# Fitting a nanobody to a DksA/TraR zinc finger protein

A surface that mixes nonpolar side chains, charges and exposed backbone poses a chemical problem. Covering the nonpolar parts is generally favorable, but any polar group buried along with them loses its water and needs a new partner. Our target, a DksA/TraR C4-type zinc finger domain-containing protein from Aeromicrobium, offers such a surface across its helices and loops.

Target sequence: MTTELDPAWTAEELSSIRDGLVLAAELLRAELAILDSASAQAVSASTLEVLHDEIDIAEHRAELMQDAVQVENTAAILEQTEHVLARLDLGLYGTCEGCSASIARERLEAFPRATLCMTCVAA

Starting nanobody (VHH): QLQLQESGPGLVKPSETLSLTCTVSGGSISLPGSSWSWIRQPPGKGLEWIGHILASGRAFYNPSLKNRVTISVDTSKNQFSLKLSSVTAADTAVYYCARINEFLDRLDSRGQGTLVTVSS

Folding the sequences together gives this model.
């Protein structure tokens, strides 16, 4: 058995990961702002009674439901992104939340939001 | 809503190649933030991750299986596949395909599983 120690993440590597996640969070917040604005415009169109027949009303309702799902998905991704950023600040990046083992570097290089090792994410 | 369905032979002879296909429906295999995984569970044992693949064709494998496993993707058919060579009885398991949403770090879709038995 070889040592189980991966090389420690260098400060430079962690800074690069953090910068990417900070940018991702900024983009997700901007996306949520756009979605909120689109929802406000849809409500305004509804209050102006431009939806005059049942086909138009059904299409408008379906659009509002799809927008709500997209908002929920985007907010969840933002939450995970901010969670990883908090773990970076605590010096916990690279340890599995489920079992405290090291997460493989190959996994984190491909998926910087990973907080679970493959065993825990698959469970 | 994504649905995943495993298909392939349920019986494979020792030393041959196990070959399975996962068909993705209700969404695109090119969906951003997705990794497409193969997982197995031998009888009476825990789940074992086999590997995963991105729509780009980049694949990642469990080191314990690395010399025997190939995962491939065919985006035009909305499918990804598993080949595991030189099988033995130890490869008898229920095989699942799954989607990991890498933005959420969560397995959010899994097939129902298919039993593959390695037997003479």
């Amino acid at each position: 058995m070889t040592t189980e120690l991966d090389p420690a993440w260098t400060a430079e590597e962690l800074s690069s990961i953090r910068d990417g996640l900070v940018l991702a969070a900024e983009l997700l917040r901007a996306e949520l702002a756009i979605l909120d604005s689109a929802s406000a415009q849809a409500v305004s169109a509804s209050t102006l009674e431009v939806l005059h027949d049942e086909i138009d009303i059904a299409e408008h309702r379906a659009e509002l439901m799809q927008d709500a799902v997209q908002v929920e998905n985007t907010a969840a991704i933002l939450e995970q992104t901010e969670h990883v950023l908090a773990r970076l600040d605590l010096g916990l990046y690279g340890t599995c939340e489920g079992c405290s083992a090291s997460i493989a570097r190959e996994r984190l290089e491909a998926f910087p939001r990973a907080t679970l090792c493959m065993t825990c994410v698959a469970a | 809503q994504l649905q995943l369905q495993e298909s392939g032979p349920g019986l494979v002879k020792p030393s041959e190649t196990l070959s399975l296909t996962c068909t993705v429906s209700g969404g695109s295999i090119s969906l951003p933030g997705s990794s497409w995984s193969w997982i197995r569970q031998p009888p009476g044992k825990g789940l074992e991750w086999i590997g995963h693949i991105l729509a780009s064709g980049r694949a990642f494998y469990n080191p314990s299986l690395k010399n025997r496993v190939t995962i491939s993707v065919d985006t035009s058919k909305n499918q990804f596949s598993l080949k595991l060579s030189s099988v033995t009885a130890a490869d008898t398991a229920v095989y699942y395909c799954a989607r990991i949403n890498e933005f959420l770090d969560r397995l959010d879709s899994r097939g129902q599983g298919t039993l593959v038995t390695v037997s003479s």

All structures and binding changes here come from computation, and none has been checked by experiment. Numbering is sequential along each chain and follows no antibody scheme. Mutations are always in the binder, and each variant is compared with the baseline, the best design so far.

At the outset, the binder's CDR3 loop reaches target Ala76 and Ile77, Arg107, and the stretch from Phe111 to Ala122. CDR2 and the framework lie mainly against target Glu106, Phe111, Met118 and Ala122.

## The Ile77 helix and the target's C-terminal end

For the variant combining Phe103 to Glu and Leu104 to Ile, the predicted strength of binding grows. Before and after, position 103 rests on target Ile77, and position 104 on target Ala76 and Ile77. Glutamate may suit a partly exposed site, or isoleucine may fit the helix better, but the unchanged contacts cannot say which. Both mutations enter the baseline.

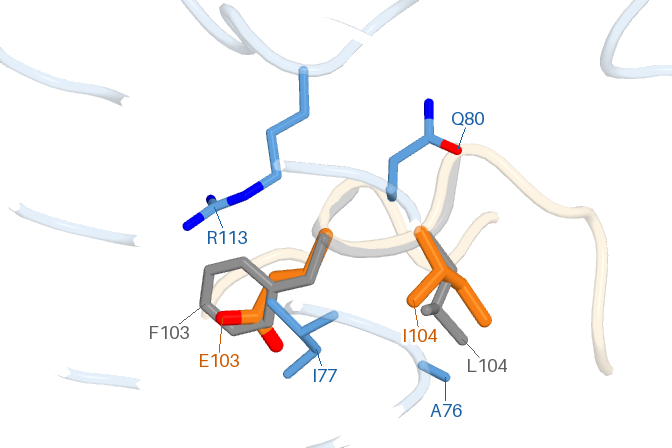
Phe103 to Glu and Leu104 to Ile, with old side chains in gray, new ones in orange, and target Ala76, Ile77, Gln80 and Arg113 in blue. The close-ups each come from a single predicted structure, whose polar contacts are dashed; the text follows the consensus of the predictions, so the two can differ.

Computed affinity following Leu54 to Ile and Leu107 to Gln turns out higher. In CDR2, Ile54 only grazes target Phe111, against which leucine packed. In CDR3, Gln107 replaces a nonpolar contact with target Ala122 by a hydrogen bond to that residue's backbone. The bond is a plausible source of the gain, though neither mutation is tested alone. Both carry forward.

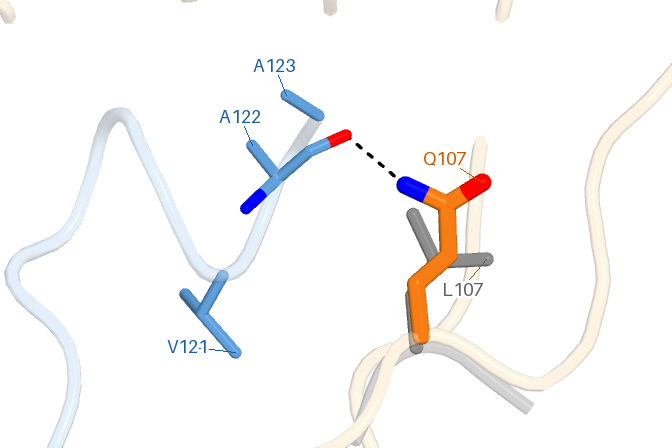
Leu107 to Gln beside target Val121, Ala122 and Ala123.

## CDR3 between target Ile77 and Val121

With Ile100 to Phe and Ile104 to His, modelled affinity appears far lower than the baseline's. Ile100 normally lies against target Val121, and Ile104 against target Ala76 and Ile77, but this variant cannot be placed reliably. Rings may fit poorly where branched aliphatic chains sat. The baseline stands.

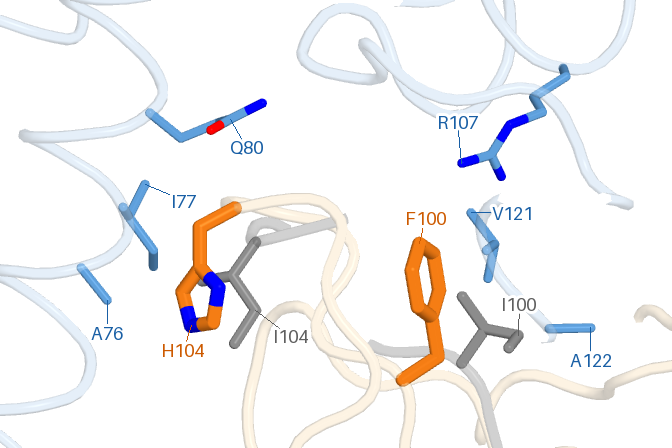
Ile100 to Phe and Ile104 to His, with target Ala76, Ile77, Val121 and Ala122.

The mutant with Asp105 to Glu and Asp108 to Ser looks like a step backward in predicted binding. Asp105 forms a salt bridge with target Arg107 and hydrogen bonds to the backbone of target Thr115 and Leu116. The longer glutamate keeps these and also reaches target Gln80 and Val121, while position 108 makes no lasting contact either way. However, Ile100 loses target Val121 and Gln107 loses its backbone bond, suggesting that the extra length displaces neighbors. Neither mutation is kept.

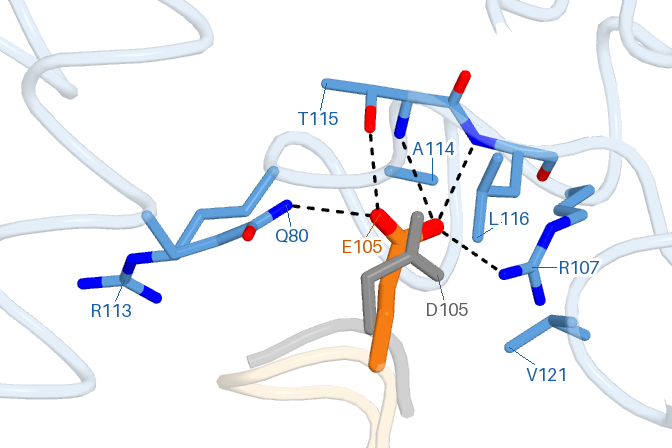
Asp105 to Glu among target Gln80, Arg107, Thr115, Leu116 and Val121.

Ile100 to Asp seems to hurt predicted binding badly. Aspartate only brushes target Met118 and Val121, and binder Trp49 and Gln107 both lose hold of target Ala122. This single mutation isolates position 100: a short, charged side chain probably pays to shed water without replacing the lost packing. Ile100 stays.

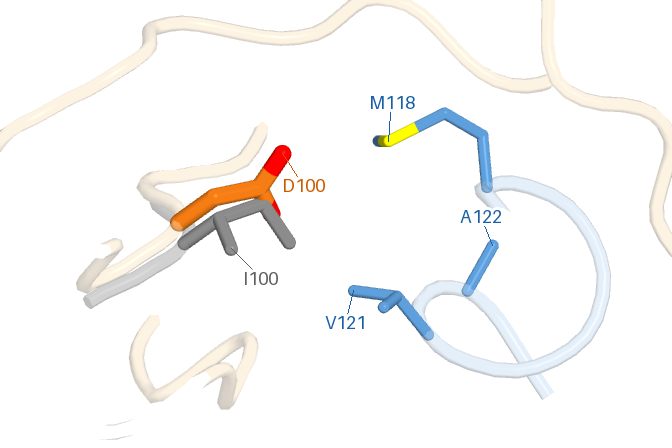
Ile100 to Asp near target Met118, Val121 and Ala122.

The variant with Ile100 to Pro and Arg106 to Lys is predicted to be a much weaker binder. In the baseline, Ile100 packs against target Val121, which binder Arg106 hardly reaches. The variant has no dependable bound structure to inspect. Proline may remove packing and distort the base of CDR3, though the lysine could contribute too. Both are discarded.

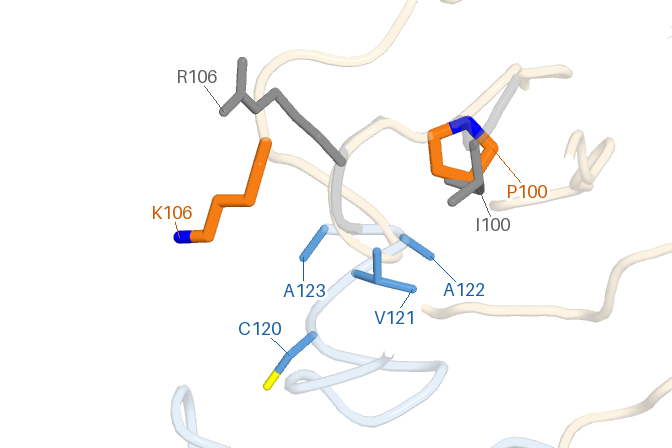
Ile100 to Pro and Arg106 to Lys, laid onto the earlier design's pose, near target Cys120, Val121 and Ala122.

For the Glu102 to Ser variant, computed binding strength shrinks. Serine still touches target Phe111 but gives up the salt bridge to target Arg107. With no other contact changing, that charge pair is the likely cause, and Glu102 remains.

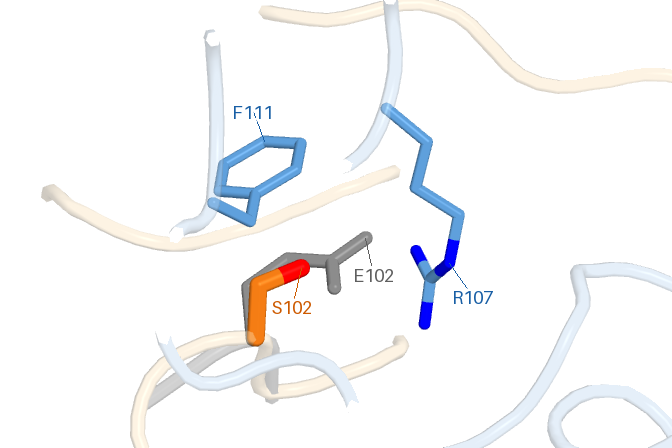
Glu102 to Ser with target Arg107 and Phe111.

Predicted affinity following Ile104 to Leu and Gln107 to Leu turns out lower. Both mutations restore starting residues. Leu104 still covers target Ala76 and Ile77, while Leu107 trades the backbone hydrogen bond at target Ala122 for packing. At least one of Ile104 and Gln107 therefore seems to earn its place, and the baseline keeps both.

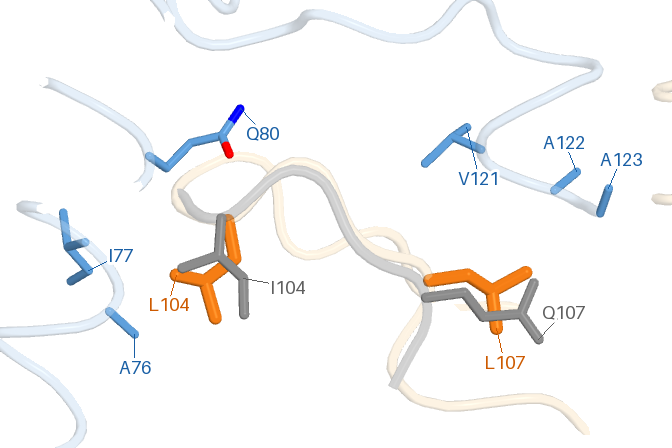
Ile104 to Leu and Gln107 to Leu, with target Ala76, Ile77, Val121 and Ala122.

## Around target Glu106, Arg107 and Arg113

The Phe60 to His variant's modelled affinity appears lower than the baseline's. Phe60, in CDR2, lies against target Glu106, Ala110 and Met118. Histidine contacts only the glutamate, adding a hydrogen bond to it. That exchange apparently does not pay, and histidine is dropped.

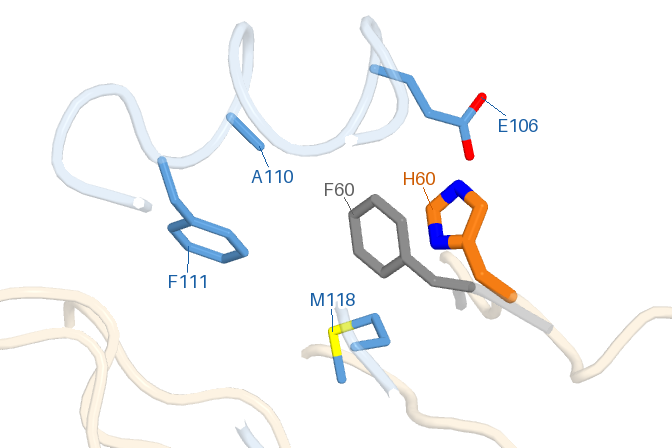
Phe60 to His beside target Glu106, Ala110, Phe111 and Met118.

The Glu103 to Asn mutant looks like a wash in predicted binding. Both side chains lean on target Ile77, so a negative charge here seems dispensable. The baseline retains Glu103.

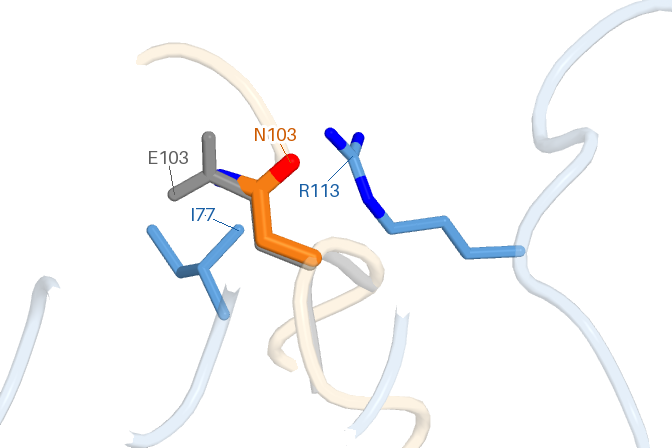
Glu103 to Asn with target Ile77 and Arg113.

Phe60 to Lys together with Asp105 to Ser seems to help computed binding. Lys60 gives up phenylalanine's broader packing and forms a salt bridge with target Glu106. Ser105 loses the salt bridge to target Arg107, yet still touches target Ala114 and bonds to the backbone of Thr115 and Leu116. A small hydrogen-bonding group may thus suffice at 105. The credit cannot be divided, and both mutations join the baseline.

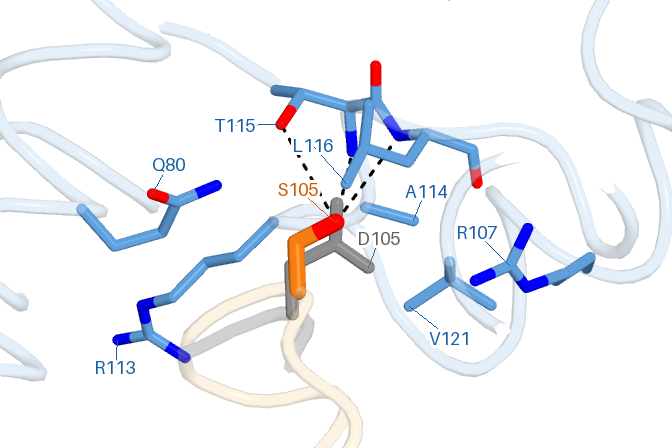
Asp105 to Ser among target Arg107, Ala114, Thr115 and Leu116.

As a variant of that baseline, Lys60 to Gly is predicted to be a stronger binder. The salt bridge to target Glu106 disappears and glycine makes no persistent contact, so the contacts do not explain the gain. In general, an exposed salt bridge may not repay the cost of desolvating and immobilizing a lysine. Gly60 carries forward.

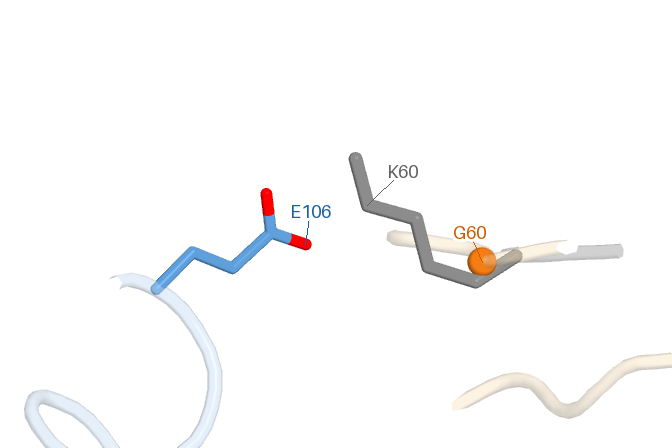
Lys60 to Gly opposite target Glu106.

## CDR1 and CDR3 across the nonpolar patches

For the Ser35 to Phe variant, expected binding strength shrinks. Ser35, in CDR1, scarcely meets target Phe111, whereas phenylalanine packs against both Phe111 and Met118. Other contacts appear too, but Ile54, which by now rests on target Phe111, loses it, and Ile100 loses target Met118. The ring may compete for surface that is already covered. Ser35 stays.

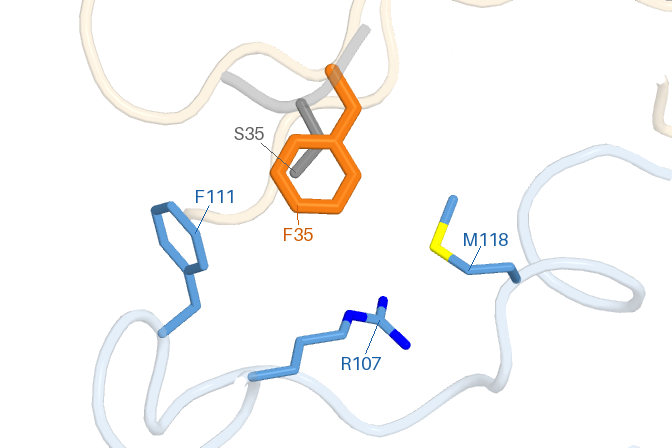
Ser35 to Phe near target Arg107, Phe111 and Met118.

Computed affinity following Glu102 to Ala and Ile104 to Leu turns out far lower. No trustworthy pose emerges. Alanine cannot form the salt bridge to target Arg107, and leucine may fit target Ala76 and Ile77 differently. Both ideas agree with earlier variants, but their shares are unknown. Neither mutation is adopted.

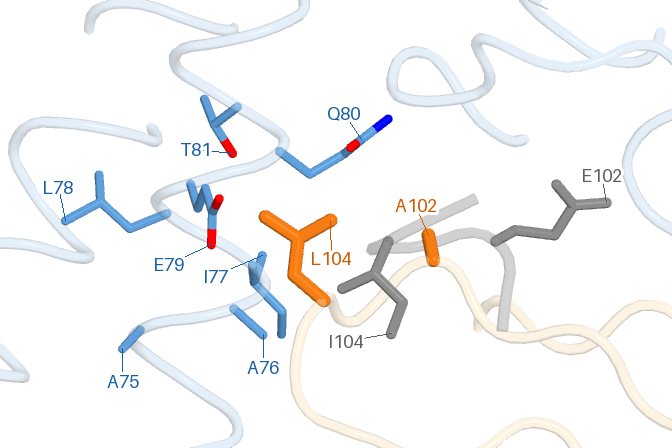
Glu102 to Ala and Ile104 to Leu, laid onto the earlier design's pose, beside target Ala75 through Thr81.

The Ile104 to Gly variant's predicted affinity appears far below the baseline's. Position 104 leaves target Ala76 and Ile77, making only glancing contacts elsewhere, and the binder shifts. Its Leu31 and Pro32 now reach target Asn73, while His52 and Ile100 lose target Met118. Ile104 probably anchors the binding orientation, and it is retained.

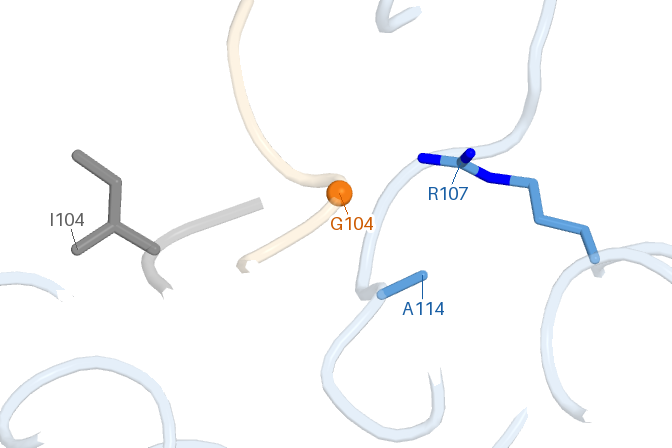
Ile104 to Gly, with the old binder laid onto the new pose, near target Arg107 and Ala114.

The Gln107 to Thr mutant looks about even with the baseline in modelled binding. Gln107 at this stage only skims target Val121 and Ala122, while threonine hydrogen bonds to the Val121 backbone. The new bond may merely replace one to water. Gln107 stays.

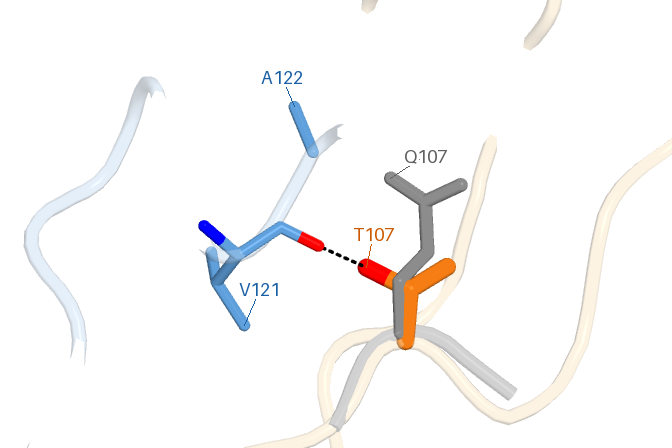
Gln107 to Thr beside target Val121 and Ala122.

Ser35 to Asn with Glu103 to Asp seems neutral for predicted binding. Position 35 goes from grazing target Phe111 to packing against target Met118, which Ile100 loses. Asp103 keeps target Ile77 and adds a salt bridge to target Arg113, and Gln107 regains its bond to target Ala122. These changes may cancel or may each be small. The baseline is unchanged.

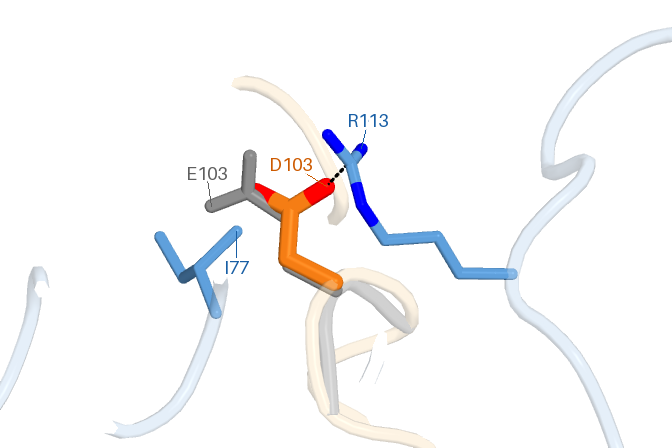
Glu103 to Asp with target Ile77 and Arg113.

## The whole interface

The best design is the baseline established by Lys60 to Gly. Relative to the start, it carries Leu54 to Ile, Phe60 to Gly, Phe103 to Glu, Leu104 to Ile, Asp105 to Ser and Leu107 to Gln. It is predicted to bind far better than the starting nanobody, and its interface is modelled with confidence.

Final sequence: QLQLQESGPGLVKPSETLSLTCTVSGGSISLPGSSWSWIRQPPGKGLEWIGHIIASGRAGYNPSLKNRVTISVDTSKNQFSLKLSSVTAADTAVYYCARINEEISRQDSRGQGTLVTVSS

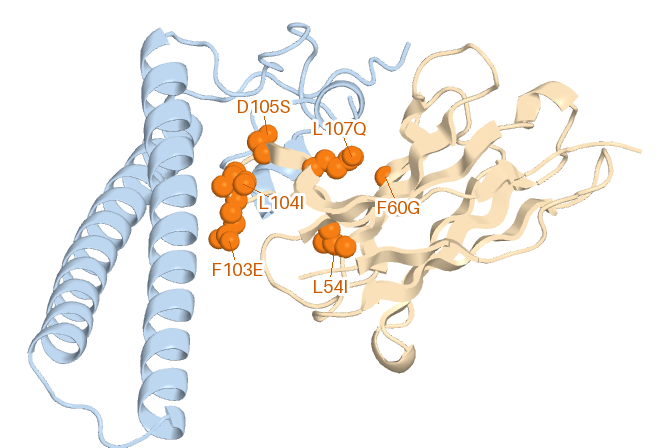
The final complex, with the target in pale blue, the binder in pale orange, and side chains that differ from the start as orange spheres.

The predictions favor an interface carried by CDR3, with branched nonpolar side chains at two anchors: Ile100 against target Met118 and Val121, and Ile104 against target Ala76 and Ile77. They also favor an acid at 102 to pair with target Arg107 and, less certainly, a short polar residue at 105 to meet the backbone of target Thr115 and Leu116. Around this core, binder Trp49 and His52 cover target Met118, Ile54 covers target Phe111, and Ile39 meets target Ala122.

Binder positions 103 and 107 each accept more than one polar residue, and position 60 does best with glycine among those tried. The predictions disfavor an acid at 100, removal of the side chain at 104, loss of the charge at 102 and a bulky ring at 35. Paired mutations also warn against proline at 100, aromatic rings at the anchors and a longer acid at 105. On this target, they favor preserving the anchors' packing over adding contacts at its expense.